Mutations in a minibinder against a C40 family peptidase

Our target is a C40 family peptidase from Bacillus pseudomycoides.

Here is its sequence: GWFKDEDRWYYLDVNKGGAVQTGWIQDNGNWYYLDTSSERLKNGVLKTGWFKNNDGNWYYLDANKGGAMVTGNLRIDNKWQYFTSSGHWVKVLDVAQNYLGVPYVHGGKGPGGLDCSGFVYYSWNQAGYSRPYETAQELYNNSQKISRASAEPGDLVFFSTSHSASDISHVGIYLGGDDIIDAASGSSMKVQYSKLSNPWYSNNLIGFFGRITNF

And here is the 65-residue minibinder we start from: EPLTELEKRLKKEAGEFEKRNPAFREAYSEFVKEQPKMTREEFVEELKEFLKLWRKIEEILKKAQ

In silico complex, binder last:
Amino acid sequence: GWFKDEDRWYYLDVNKGGAVQTGWIQDNGNWYYLDTSSERLKNGVLKTGWFKNNDGNWYYLDANKGGAMVTGNLRIDNKWQYFTSSGHWVKVLDVAQNYLGVPYVHGGKGPGGLDCSGFVYYSWNQAGYSRPYETAQELYNNSQKISRASAEPGDLVFFSTSHSASDISHVGIYLGGDDIIDAASGSSMKVQYSKLSNPWYSNNLIGFFGRITNF
Amino acid sequence: EPLTELEKRLKKEAGEFEKRNPAFREAYSEFVKEQPKMTREEFVEELKEFLKLWRKIEEILKKAQ
Repeated sequence: GWFKDEDRWYYLDVNKGGAVQTGWIQDNGNWYYLDTSSERLKNGVLKTGWFKNNDGNWYYLDANKGGAMVTGNLRIDNKWQYFTSSGHWVKVLDVAQNYLGVPYVHGGKGPGGLDCSGFVYYSWNQAGYSRPYETAQELYNNSQKISRASAEPGDLVFFSTSHSASDISHVGIYLGGDDIIDAASGSSMKVQYSKLSNPWYSNNLIGFFGRITNF
Repeated sequence: EPLTELEKRLKKEAGEFEKRNPAFREAYSEFVKEQPKMTREEFVEELKEFLKLWRKIEEILKKAQ
């Protein structure tokens, strides 16, 4: 169980002579990371804050929740951050937020004007995921199809005014729940947060989301 | 206490701990791998703190019985 010595937390296996656990552990449905360094003052010590795992993914271990791994979303240093159900930080959404308020421009691929697919293109490339430009239809056709129930922050969400996956009209980036970020035309004419429950979005939503990057 | 004598006492304590606790034995084997990276004074201070931690762990184990 949990053991505090001075200002450090450890997780001990009392059934194995007090063996100090290291690495990822799960306790009461939450994941925690115990330092794997062989240094005495670090070995087995509970980590908090930003953490880069050996799998190449960044995680956030929330000190306000005892070091529990974050999933979904959290406001960190006055900015929204997004994490998959596996706790993987979604870097492209950190980048995409930088373009809130950028004008919608037909054919726009950044930096001063973006259309819906141009916003996806620009966000991915600025996040370091070198991808060719794809239209909204090409993004749909070339993506791994994901049900809404299995969708993660960073998956693409698609819309069709003719209600057909063969005629994609618009694309956005899923944030989780009811939320997306998209370069919206119409009265908005800018990159914005949008709600899937709002009438135009709900009426035109295509059933499958699309994954183009595994976060 | 002279540093040499303190080191002997701490190593004797660690040796006894190794005999009674397999988890300590494994942790101690990893700890001693760091010895070449330290001065004698640093190693003796680190060993003292290492044993202090494990004495507390042993107390927890006794209470769990």

Every structure and change in binding we discuss is a computed prediction, not a laboratory measurement.

Our first candidate is N21A+F50Y. The binder's N21, in a loop, hydrogen-bonds to the backbone of target G17, and F50, on helix 3, rests against target R40. With both mutations, predicted binding comes out weaker than for the starting design. The pose is too uncertain to read contacts from, and we cannot divide the blame. The start remains the running best.

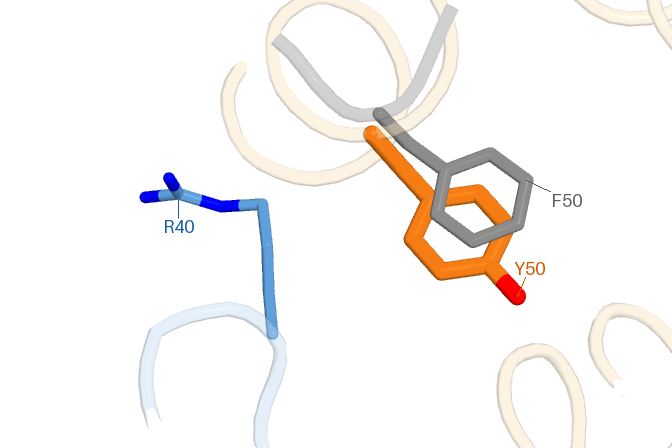
F50Y beside target R40, with the old side chain in gray, the new one in orange and the target in blue. Each close-up shows one of several predicted models, with close polar atoms joined by dashes; the text follows the consensus of the predictions, so the two can differ.

Next is I60Y, late in helix 3, where isoleucine touches target F3. For this binder, the modelled association is strongly favored over the running best. Tyrosine keeps F3, reaches target L12 and hydrogen-bonds to the backbone of target W2. The larger ring probably covers more of this hydrophobic strand surface, with its hydroxyl adding a polar anchor. We carry I60Y forward.

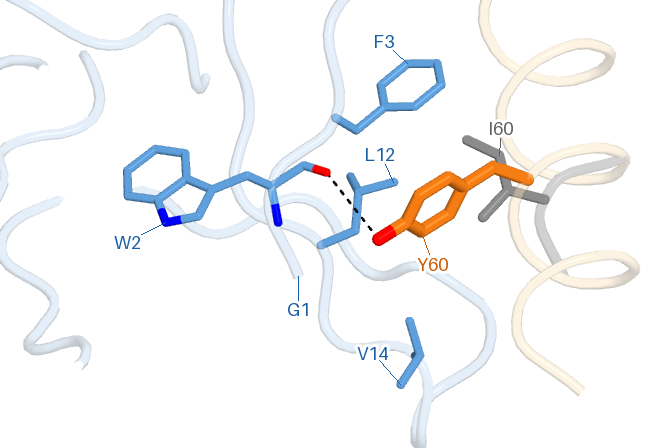
I60Y among target G1, W2, F3, L12 and V14.

Now take F17L, in binder helix 1, where the phenylalanine has no lasting contact with the target. F17L renders the binder more potent in predicted binding. Leucine makes no steady contact either, but binder F31 now meets target R40, and binder E34 settles against target S38, near E39. Perhaps the helices repack, though the contacts offer no direct explanation. F17L joins I60Y in the running best.

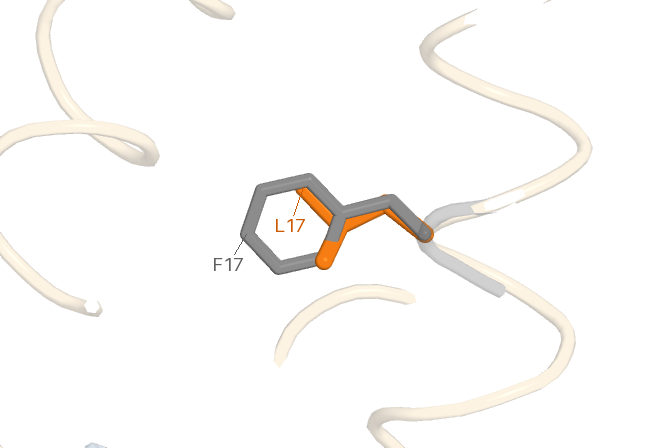
F17L, with no target residue near enough to draw.

F50D+W54L changes two aromatics on helix 3: F50 lies against target R40, and W54 against target V20. With this pair, computed binding comes out far weaker than for the running best. The pose shifts, both new residues touch target L41, and the aspartate hydrogen-bonds to the backbone of target L41 and K42. Losing two large rings plausibly unseats the binder, and we keep neither mutation.

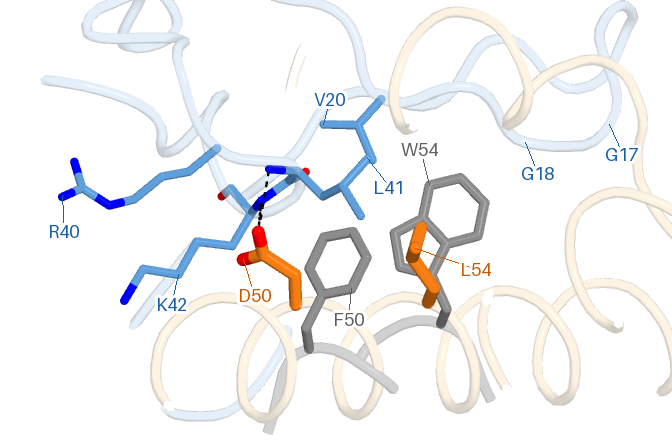
F50D+W54L with target G17, G18, V20, R40, L41 and K42.

In F31I+E46R, both positions face target R40: F31 leans on it from helix 2, and E46 forms a salt bridge with it from helix 3. The predicted association is heavily disfavored relative to the running best. Isoleucine has no steady target contact, while the new arginine lies against R40 and hydrogen-bonds to the backbone of target S38. That bond seems a poor trade for an aromatic contact and an opposite charge.

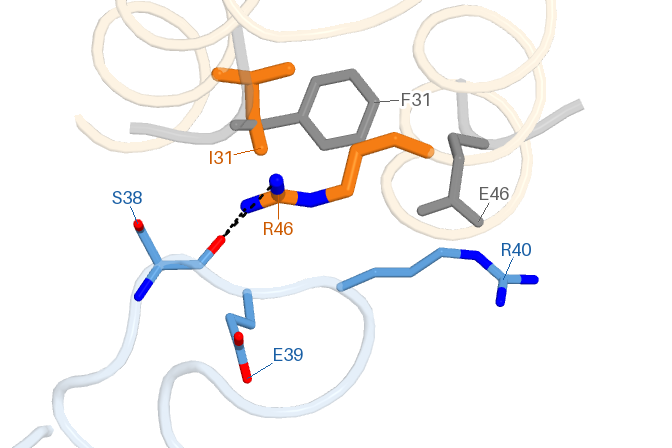
F31I+E46R with target S38, E39 and R40.

E46Y, on its own, swaps that salt-bridging glutamate for a neutral aromatic. The mutation is predicted to render the binder less potent than the running best. Tyrosine hydrogen-bonds to target R40 and touches both it and L41, but binder E49 and F50 lose their contacts with R40. A neutral hydrogen bond apparently cannot replace the charge pair, and the ring may displace its neighbors.

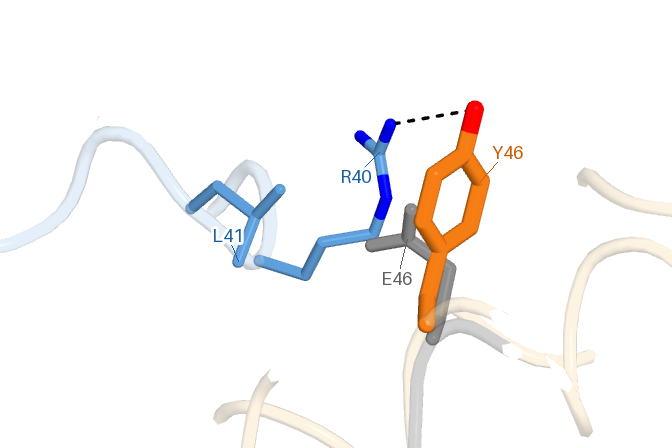
E46Y beside target R40 and L41.

F50W enlarges the ring that sits against target R40. With F50W, modelled binding comes out weaker than for the running best. Tryptophan still touches R40, while binder E34 loses contact with target E39. The contacts say little about why, but the bulkier ring may fit this space less well than phenylalanine.

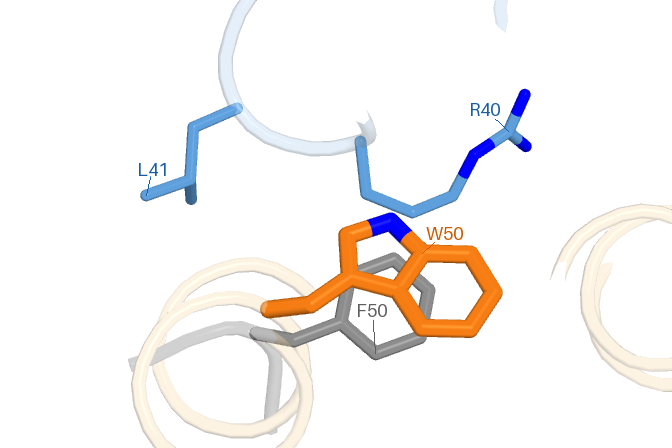
F50W beside target R40 and L41.

Now we see E46R alone, reversing the charge that pairs with target R40. For this binder, the computed association is strongly disfavored relative to the running best. Two positive side chains now sit together, and binder F31 loses its hold on R40. Repulsion in place of attraction is the likely cause, and E46R needs no help from F31I to produce a large loss.

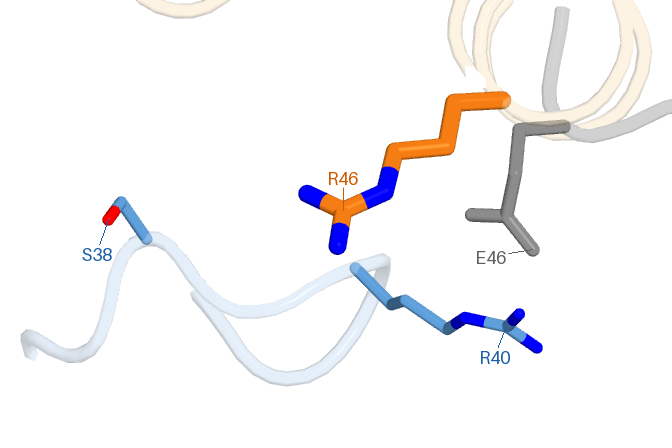
E46R with target S38 and R40.

F50D by itself offers target R40 a negative charge where the phenyl ring used to lie. In the prediction, this renders the binder far less potent. The aspartate does form a salt bridge with R40, but binder E46 loses its own and ends up near the like-charged target E39. We seem to have exchanged one salt bridge for another and paid for it with the ring.

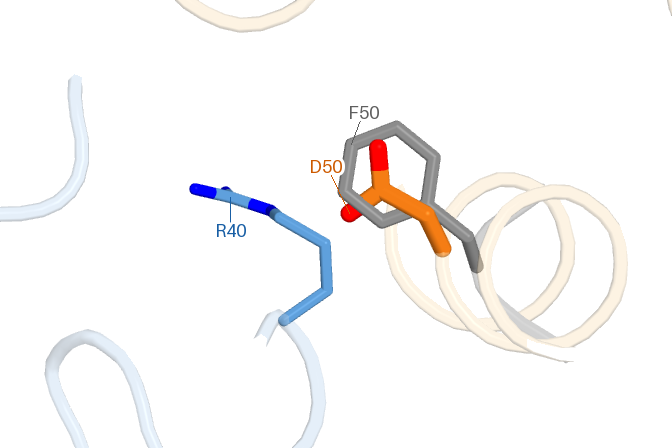
F50D beside target R40.

Further along helix 3 we have I57M+Y60W. Binder I57 touches target F3 and L12, and Y60 touches those two and V14. With this pair, predicted binding comes out stronger than for the running best. Both positions keep those partners, while methionine adds target Y10 and V20 and tryptophan adds target G1 and W2. Broader hydrophobic coverage probably outweighs the loss of contacts with target G17, including the hydrogen bond from binder N21. We cannot credit either mutation alone, and both go forward.

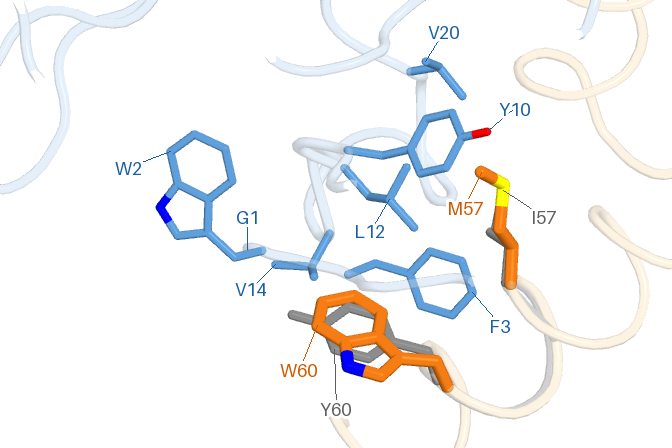
I57M+Y60W among target G1, W2, F3, Y10, L12, V14 and V20.

On that background, E46W+F50D replaces both the salt bridge to target R40 and the phenyl ring beside it. The modelled association is heavily disfavored relative to the running best. Tryptophan lies against R40, the aspartate finds no steady partner, and binder helix 2 loses contacts with target S38 and R40. F50D was already costly alone, so we cannot say what E46W contributes.

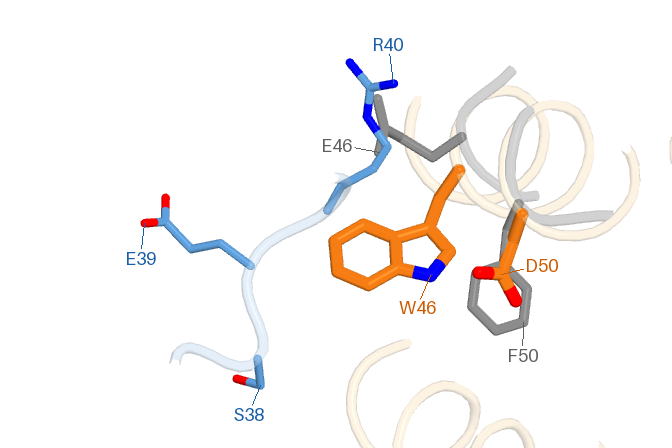
E46W+F50D with target S38, E39 and R40.

E46N+L53F changes the glutamate paired with target R40 and a helix 3 leucine that touches target D5 and Y10. Together, they render the binder much less potent in computed binding. Asparagine hydrogen-bonds to R40, and phenylalanine adds target F3 and V20 to the leucine's partners. The missing charge is a reasonable suspect, but the larger ring could also be crowding the interface.

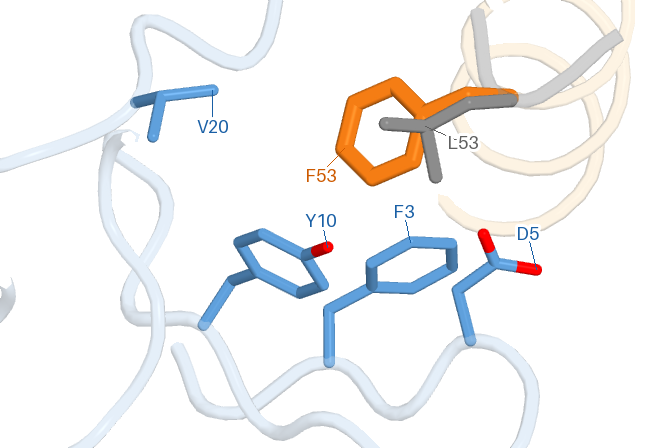
L53F among target F3, D5, Y10 and V20.

F50L keeps a hydrophobic side chain against target R40 while removing the aromatic ring. With F50L, predicted binding comes out weaker than for the running best. Leucine still touches R40, but binder F31 no longer does, and the hydrogen bond to target S38 passes from binder E34 to E30. Taken with the other substitutions here, this suggests that both the size and the flat face of phenylalanine matter.

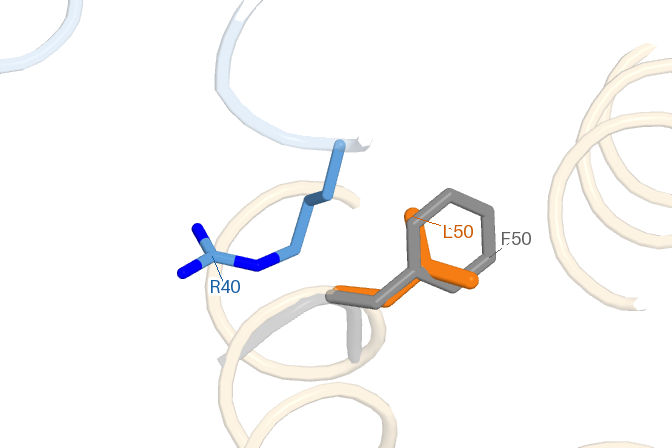
F50L beside target R40.

On helix 2, E34H replaces a glutamate that hydrogen-bonds to target S38 and touches both S38 and the like-charged E39. For this binder, the predicted association is disfavored relative to the running best. Histidine keeps the hydrogen bond and removes the charge clash, yet binder F31 parts from target R40, and binder K33 from S38. Those neighboring losses may outweigh any electrostatic relief.

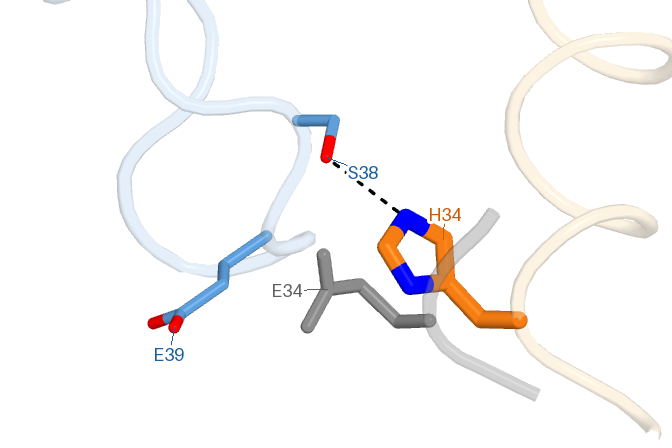
E34H beside target S38 and E39.

A23L, early in helix 2, enlarges an alanine that sits against target A19. The mutation is predicted to render the binder far less potent. Leucine touches target G17 as well as A19, but further along the helix, binder K33 and E34 lose their grip on target S38. Extra bulk at this close approach may lever the helix away.

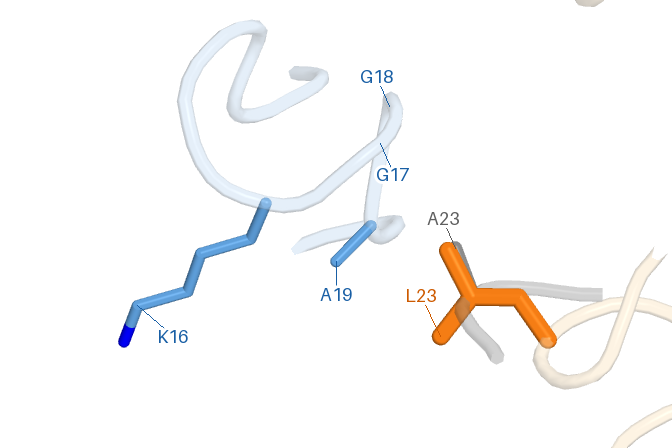
A23L with target K16, G17, G18 and A19.

E34P puts proline in place of the glutamate that meets target S38 and E39. With E34P, computed binding comes out far weaker than for the running best. Proline makes no lasting target contact, and target R40 leaves binder E49 and F50, hydrogen-bonding instead to the binder backbone at F31 and K33. Proline probably distorts helix 2, besides giving up the bond to S38 that histidine retained.

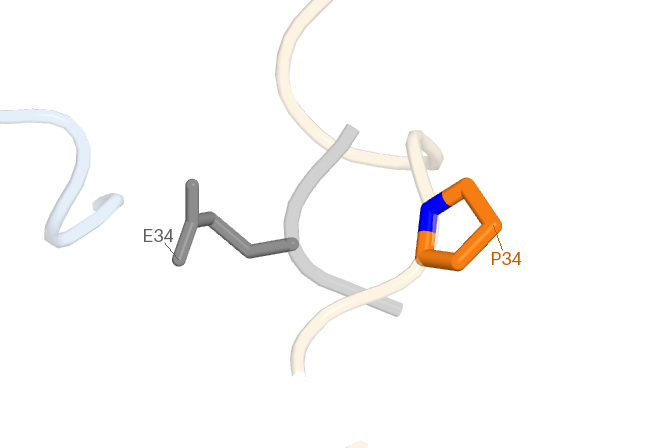
E34P, with the old binder laid onto the new pose and no target residue near enough to draw.

F31Y adds a hydroxyl to the helix 2 ring that leans on target R40. For this binder, the modelled association is strongly disfavored relative to the running best. Tyrosine has no steady target contact, and binder K33 and E34 no longer nestle against target S38. The site may have no room for a polar tip. Isoleucine also lost R40 here, which suggests a close fit to phenylalanine.

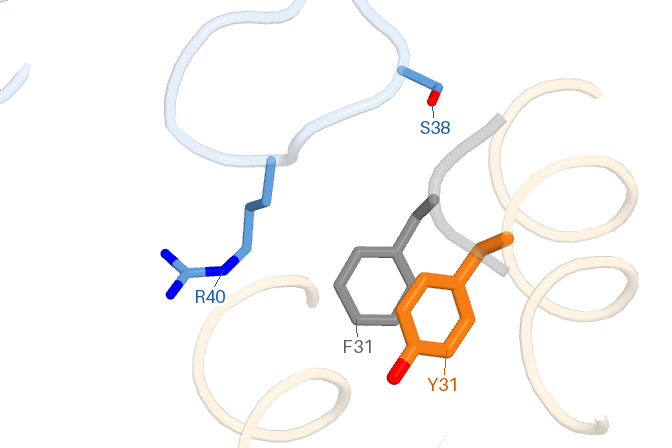
F31Y with target S38 and R40.

So our best design overall is F17L+I57M+I60W, with position 60 reached by way of tyrosine. It is predicted to bind far more strongly than the start, and its interface is modelled with confidence.

Here is its sequence: EPLTELEKRLKKEAGELEKRNPAFREAYSEFVKEQPKMTREEFVEELKEFLKLWRKMEEWLKKAQ

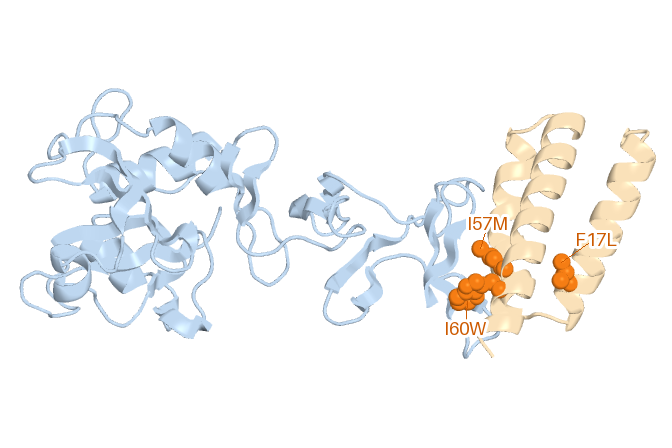
The final complex, with the target in pale blue, the binder in pale orange and the side chains that differ from the start as orange spheres.

What, then, does this target want? On its strands, around F3, Y10, L12 and V20, the predictions favor broad hydrophobic coverage from binder helix 3: a large aromatic at position 60, best seen as W60 paired with M57. Binder L53, W54 and L61 fill out that face, and K56 pairs with target D5, though none of these four is tested alone. Away from the interface, leucine is preferred to phenylalanine at binder position 17.

At the target loop from S38 to R40, the predictions favor a negative charge at binder position 46, phenylalanines at 31 and 50 against R40, and a glutamate at 34 bonding to S38. They also favor keeping binder position 23 small. They disfavor neutralizing or reversing the charge at 46, replacing either phenylalanine, even with another aromatic, and putting proline at 34. And they suggest judging any new contact by what it displaces, since a new salt bridge or hydrogen bond often comes with weaker predicted binding overall.